# Reading a minibinder's interface with ThiS

The target is the bacterial thiamine biosynthesis protein ThiS.

Target sequence: MPSVHLTRHLYTFFPHLEGQTIVVEASTAGEVVAALERLAPGIGFYICDERGRLRTHVNIFVGKQMIRDRKGLTDAVAADDEVHILQALSGG

Starting minibinder: LSPRERRELARARAREPIDIILREARKDGNELLQFLAQNIADLLDDYVETGDKKYVKDLIDTTLDEMDAVAEDKDPEIAKNLKILKAMFKKMQ

In silico complex, binder last:
């Protein structure tokens, strides 16, 4: 099951995720987001907009590579991958 | 130096270590590290413009720790310059 690492500012809104190893059953970036939503209802809105597209200031990395499909989140995720969901610090 | 000029000096001093990390991360194909290094540069721009030290410092410290973890230390130039940046911002209040 892929492991998920979240940008620290998300723990302000979802403190129950802090300090635990997050692993999910997922094979695409979109499935990772869906699994996170089940663990922490509401977190998906901070990651994606109402249309399911990745928000402008949010990036998803599978291993060391940024995902390519921000709209459909179809990028593949392997069971041994580390997935990082990070916020670009816009305007800084 | 004025408060703004001191912040500009801090940004200027960090420029070379950040540029080296970006360059080496590109060579390594490590897009995650490139993104994090760019976040440090962007945070320093915000710091110069706003002077919002507390929030910016917390984010810089967090980002540097993430960079250290994701570099996995296969590139000695990256490791060296991460230590330089961490030392610089450890002194920032």
């Amino acid at each position: 099951m892929p492991s998920v690492h979240l940008t620290r500012h998300l723990y302000t809104f979802f403190p129950h995720l802090e300090g635990q190893t997050i692993v999910v059953e997922a094979s695409t970036a979109g499935e990772v987001v869906a699994a996170l939503e089940r663990l922490a209802p509401g977190i998906g809105f901070y990651i994606c907009d109402e249309r399911g597209r990745l928000r402008t200031h949010v990036n998803i990395f599978v291993g060391k590579q940024m995902i390519r499909d921000r709209k459909g989140l179809t990028d593949a995720v392997a069971a041994d991958d580390e997935v990082h969901i990070l916020q670009a610090l816009s305007g800084g | 130096l004025s408060p703004r000029e001191r912040r500009e000096l801090a940004r200027a001093r960090a420029r070379e270590p950040i540029d080296i990390i970006l360059r080496e991360a590109r060579k390594d194909g490590n897009e995650l590290l490139q993104f994090l290094a760019q976040n440090i540069a962007d945070l320093l721009d915000d710091y110069v413009e706003t002077g919002d030290k507390k929030y910016v410092k917390d984010l810089i410290d967090t980002t540097l720790d993430e960079m250290d973890a994701v570099a996995e230390d296969k590139d000695p130039e990256i490791a060296k310059n991460l230590k330089i940046l961490k030392a610089m911002f450890k002194k920032m209040q």

All structures and outcomes here are computed predictions rather than measurements, and real binding may differ.

## Helix 2 and the target's strands

Would dropping F35→L + N39→E + L59→F mean missing a better binder? No, predicted binding falls below that of the starting design, which remains the incumbent, the best so far.

The binder's F35, in helix 2, lies against the target's N59, F61, L86, Q87 and A88, and leucine gives up Q87 and A88. The binder's N39 rests on target L89, whereas glutamate only grazes A88 and L89. The new F59 in helix 3 does reach L89, but the three replacements cannot be judged separately.

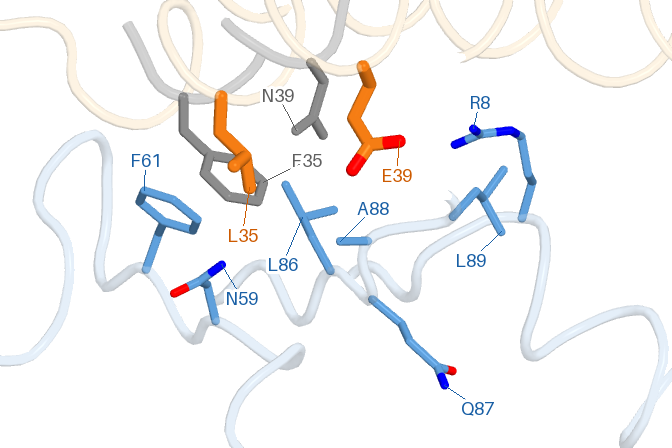
F35→L + N39→E near target R8, N59, F61 and L86 to L89, with old side chains gray, new ones orange and target residues blue. Only one of the repeated predictions is pictured each time, with dashes for its possible hydrogen bonds; the description keeps to bonds found in a majority of the models.

Does F35→I alone hurt or help? It hurts predicted binding. Isoleucine keeps the target's F61 and L86 and adds M66, but loses N59, Q87 and A88, while the binder's D46 leaves target G91. Isoleucine branches close to the backbone, and that shape may fit this helical position poorly.

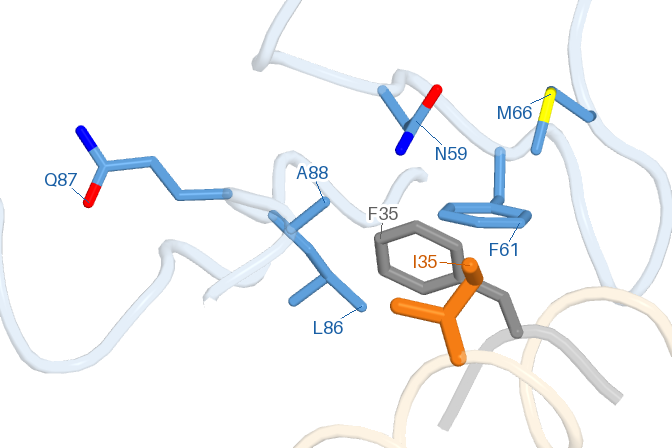
F35→I beside target N59, F61, M66, L86, Q87 and A88.

Would you agree that E31→Q + F35→A + M67→A makes a better binder than the incumbent? The prediction puts them about level, so nothing is carried forward.

Glutamine at binder position 31 keeps the hydrogen bonds to the backbone of target K64 and M66 and gains contact with F61, but being uncharged it loses the salt bridge to R68. The binder's A35 touches only F61, and position 67 has no lasting contact either way. In this combination, at least, both the salt bridge and the large ring are dispensable.

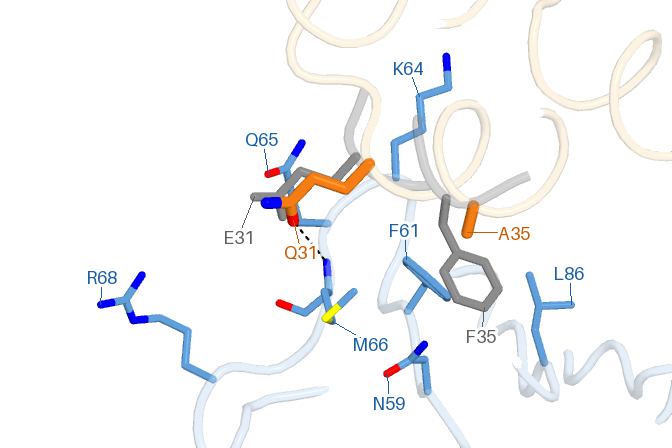
E31→Q + F35→A among target N59, F61, K64, Q65, M66, R68 and L86.

Is L32→E + L36→V + D42→N likely to harm binding? Yes, the predicted loss is large. The binder's L32 nestles against the target's F61, K64 and H84, while its L36 and D42 merely brush target L86 and L89, respectively. The new design cannot be placed reliably on the target. A charge in leucine's snug site is a plausible cause, though this design does not isolate it.

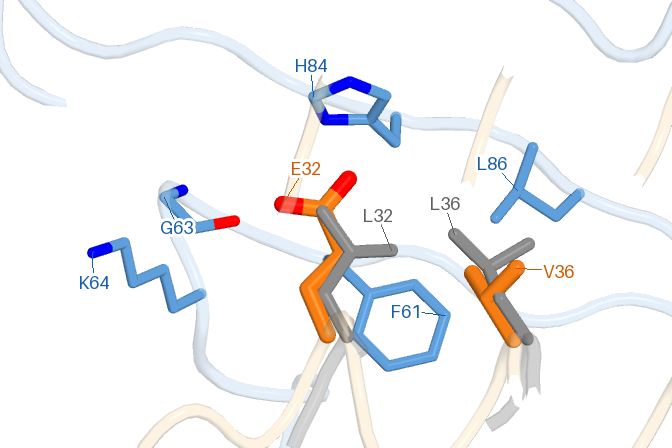
L32→E + L36→V laid onto the earlier pose, with target F61, G63, K64, H84 and L86.

Will the target be held less tightly after E31→Y? Yes, far less tightly, by prediction. Tyrosine keeps the main-chain hydrogen bond to target K64 and the contact with Q65, but loses both the R68 salt bridge and the bond to M66's backbone. The glutamine design kept that last bond and held level, which suggests that it matters more than the charge.

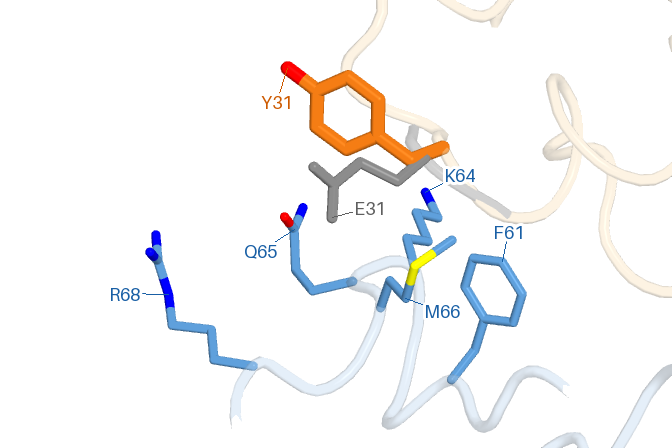
E31→Y facing target F61, K64, Q65, M66 and R68.

If we set L32→Y aside, do we miss a better binder? No, modelled binding drops sharply. Tyrosine retains leucine's partners, reaches target L86 and forms a hydrogen bond to H84, although the binder's F35 slips off target Q87 and A88. These contacts do not explain so large a loss. Perhaps the bulky, polar-tipped ring fits with strain.

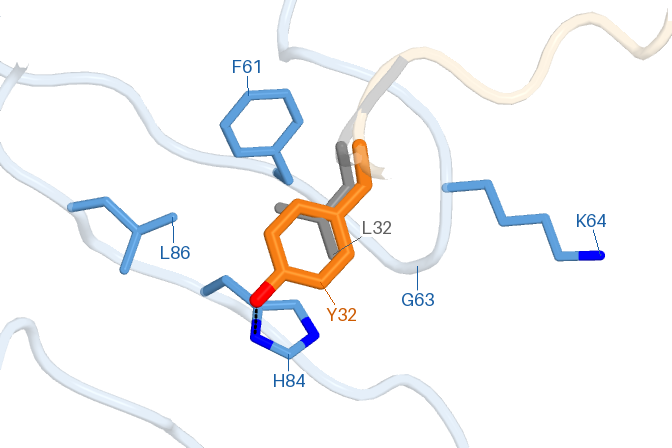
L32→Y amid target F61, G63, K64, H84 and L86.

Does L36→F help or hurt the binder's grip? It helps in the prediction, and this design becomes the incumbent. Leucine at this helix 2 position only skims the target's L86, whereas phenylalanine settles against it, probably because the larger ring covers more of that nonpolar side chain. Elsewhere, the binder's D58 gains a salt bridge to target R8, and its D46 loses touch with G91.

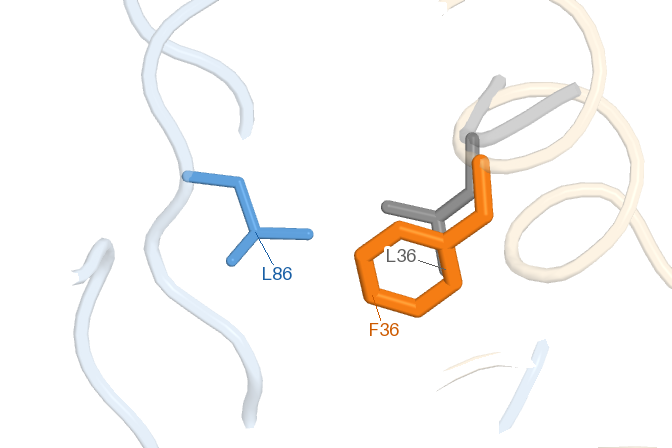
L36→F next to target L86.

## The outer helices and the site beside target F61

Suppose someone claims that adding D19→E improves on the incumbent: do you agree? Predicted binding is about equal, so the incumbent stays. The replacement lengthens a helix 1 side chain by one carbon and keeps its charge, and neither version holds a contact with the target.

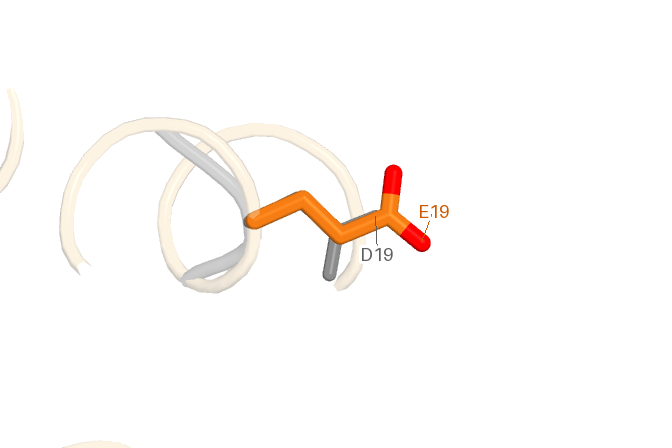
D19→E, with no target residue near enough to draw.

Should we expect L32→R to be harmful? Yes, it is predicted to be very harmful. Leucine's fit against target F61, K64 and H84 gives way to a complex with no dependable arrangement. Arginine is long and charged, and probably a poor match for a site lined by the rings of F61 and H84 and flanked by positive K64.

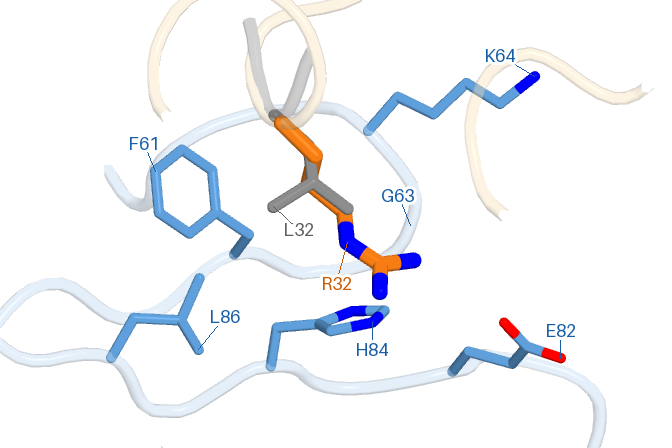
L32→R laid onto the earlier pose, with target F61, G63, K64, E82, H84 and L86.

Does the hold on the target loosen with L32→S? Yes, the modelled hold is far weaker, and again the binder's placement is uncertain. Serine is small and polar, so it presumably cannot cover the target's F61 and H84 as leucine does. Avoiding charge and bulk appears not to be enough here.

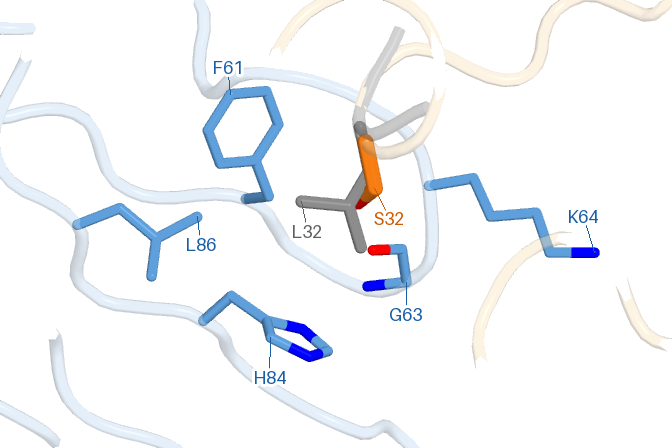
L32→S laid onto the earlier pose, with target F61, G63, K64, H84 and L86.

Would leaving out K86→L cost us a better binder? Yes, it is predicted to bind better, and it joins L36→F in the incumbent.

Binder position 86 lies in helix 4 and has no stable target contact as either lysine or leucine, yet the interface shifts. The binder's D28 gains a salt bridge to target K64, its L32 reaches target L86, and its F35 meets N59. Meanwhile its N39 leaves target L89, and its D58 loses the bridge to R8. Leucine may steady the helical bundle, but no direct contact explains the gain.

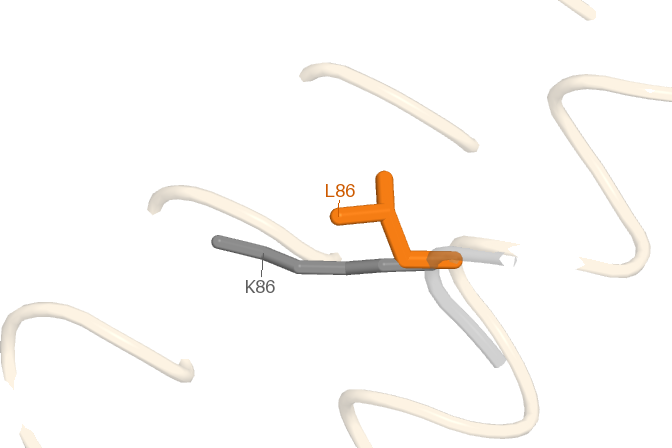
K86→L with the old binder laid onto the new pose and no target residue close enough to draw.

## Helices 2 and 3 along the target's loops

Is M67→F a help or a hindrance? Neither, as predicted binding stays about the same, and the incumbent is unchanged. Methionine and phenylalanine are both nonpolar, and neither engages the target steadily from this spot in helix 3.

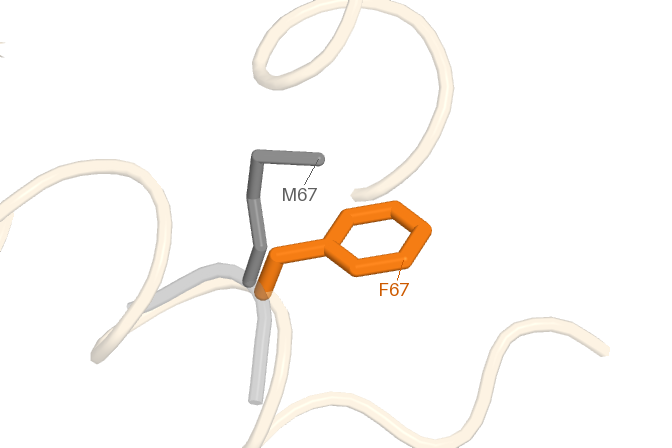
M67→F, with no target residue within drawing range.

Is it fair to claim that D65→Q binds better than the incumbent? No, it is predicted to bind far worse.

In the incumbent, D65 of helix 3 sits against the target's T7 and R8, with a hydrogen bond to R8's backbone and a salt bridge to its side chain. Glutamine keeps none of this, and the contacts that arrived with K86→L disappear too. A short, negative side chain seems to anchor this end of the interface in a way that a longer, neutral one cannot.

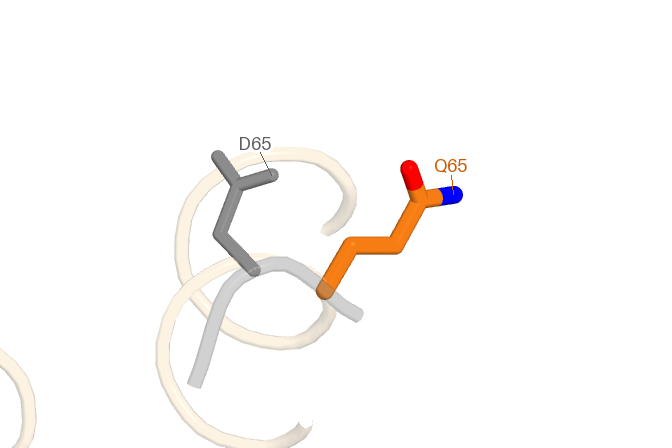
D65→Q with the old binder laid onto the new pose and no target residue near enough to show.

Is L32→P likely to damage binding? Yes, severely, according to the prediction. Proline still touches target F61 and K64 but loses H84, L86 and the main-chain hydrogen bond to K64, consistent with its lack of a backbone amide hydrogen. Nearby, the binder's E31 loses its salt bridge to target R68, and its F36 comes away from target L86.

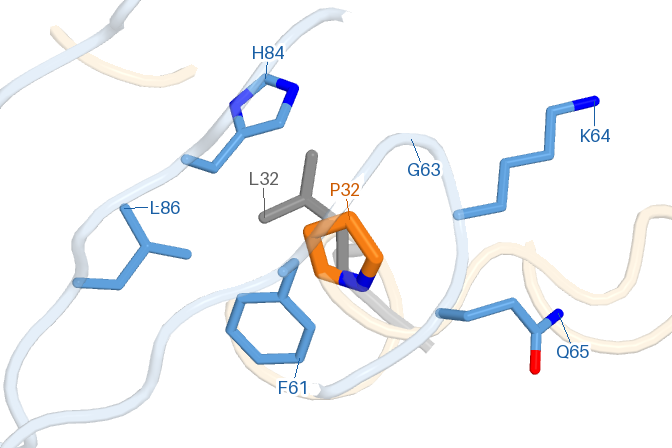
L32→P against target F61, G63, K64, Q65, H84 and L86.

Will D46→E + T62→I + L64→K leave the target less tightly bound? Yes, computed binding is much weaker.

The binder's D46 makes hydrogen bonds to S90 and the backbone of G91 in the target's tail, and the longer glutamate loses them. Binder position 62 gives up a faint contact with target L89. The binder's L64 leans on target R8 and makes a backbone hydrogen bond with it, while lysine hardly reaches R8, possibly because like charges repel. Two patches suffer at once, so no single replacement takes the blame.

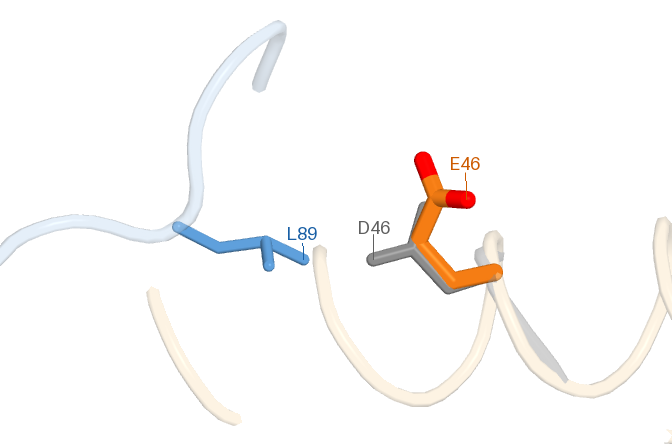
D46→E near target L89, with the old binder laid onto the new pose.

## The helical bundle and its binding face

If E77→K is dropped, does a better binder go with it? No, it is expected to bind about the same, and the incumbent stands. This helix 4 position keeps no regular contact with the target before or after, which probably explains why even reversing its charge matters little.

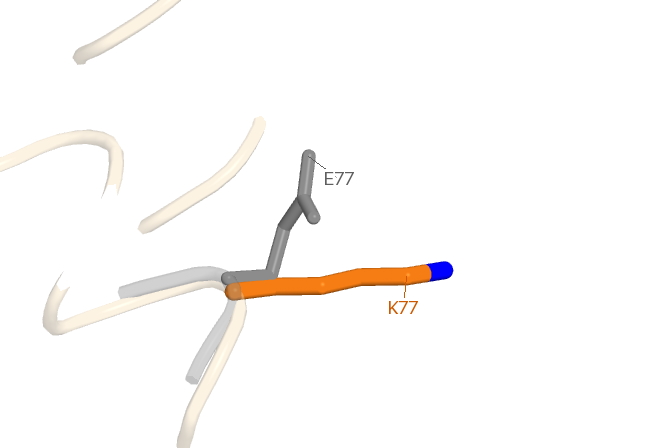
E77→K, with no target residue close enough to appear.

Does D19→E + F35→A + M67→F hurt or help? It helps predicted binding, and all three replacements enter the incumbent.

Alanine at binder position 35 keeps target F61 and gives up N59 and L86, while positions 19 and 67 still have no settled target contact. D19→E and M67→F were each neutral alone, which makes F35→A a tempting explanation, but it has not been tested alone and the three may act together. The contacts do not account for the improvement, though alanine favors helices and might let its neighbors settle more comfortably.

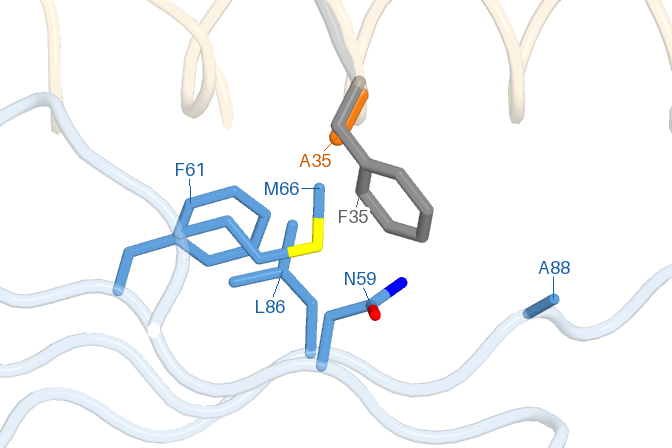
F35→A beside target N59, F61, M66, L86 and A88.

Would you accept the claim that N30→M + D58→M + D65→Q beats the incumbent? The prediction rejects it, with far worse binding and no trustworthy placement on the target. In the incumbent, the binder's loop residue N30 touches target K64, its D58 touches L89, and its D65 grips T7 and R8. D65→Q was very damaging alone and may suffice to explain this result, while the effects of the two methionines remain unknown.

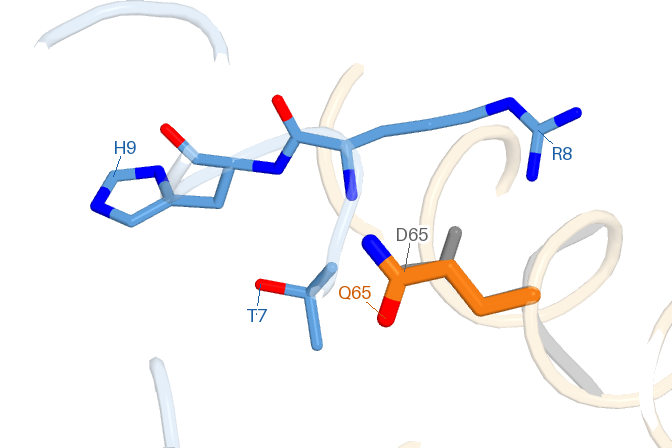
D65→Q laid onto the earlier pose, with target T7, R8 and H9.

## The whole interface

The best design overall carries D19→E + F35→A + L36→F + M67→F + K86→L. It is predicted to bind far better than the start, and its interface is modelled with confidence.

Final sequence: LSPRERRELARARAREPIEIILREARKDGNELLQAFAQNIADLLDDYVETGDKKYVKDLIDTTLDEFDAVAEDKDPEIAKNLKILLAMFKKMQ

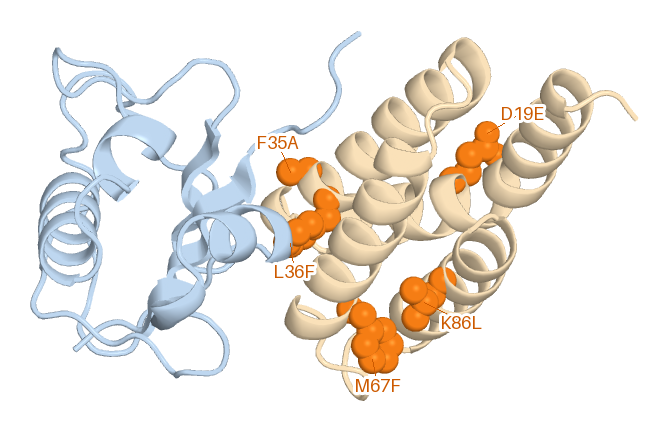
The final complex, with the target pale blue, the binder pale orange and the side chains that differ from the start as orange spheres.

The predictions favor a binder whose helix 2 begins with backbone hydrogen bonds to target K64. Position 31 is best served by glutamate, or perhaps glutamine, which can also bond to the backbone of target M66. Position 32 calls for leucine against target F61, H84 and L86, as every alternative tried there fares far worse. Phenylalanine at 36 improves on leucine beside target L86. Position 35 can be as small as alanine in the combinations tried, while isoleucine is disfavored.

On helix 3, the predictions favor aspartate at 65 to hold target R8, with the binder's D61, L64 and D68 gathered around the same arginine. The binder's L43, D46 and D58 line the target's tail from L89 to G91. Away from the interface, leucine is preferred to lysine at binder position 86. The changes to avoid are tyrosine at 31, a charged, small polar, aromatic or proline residue at 32, glutamine at 65, and disturbing the tail and R8 contacts together.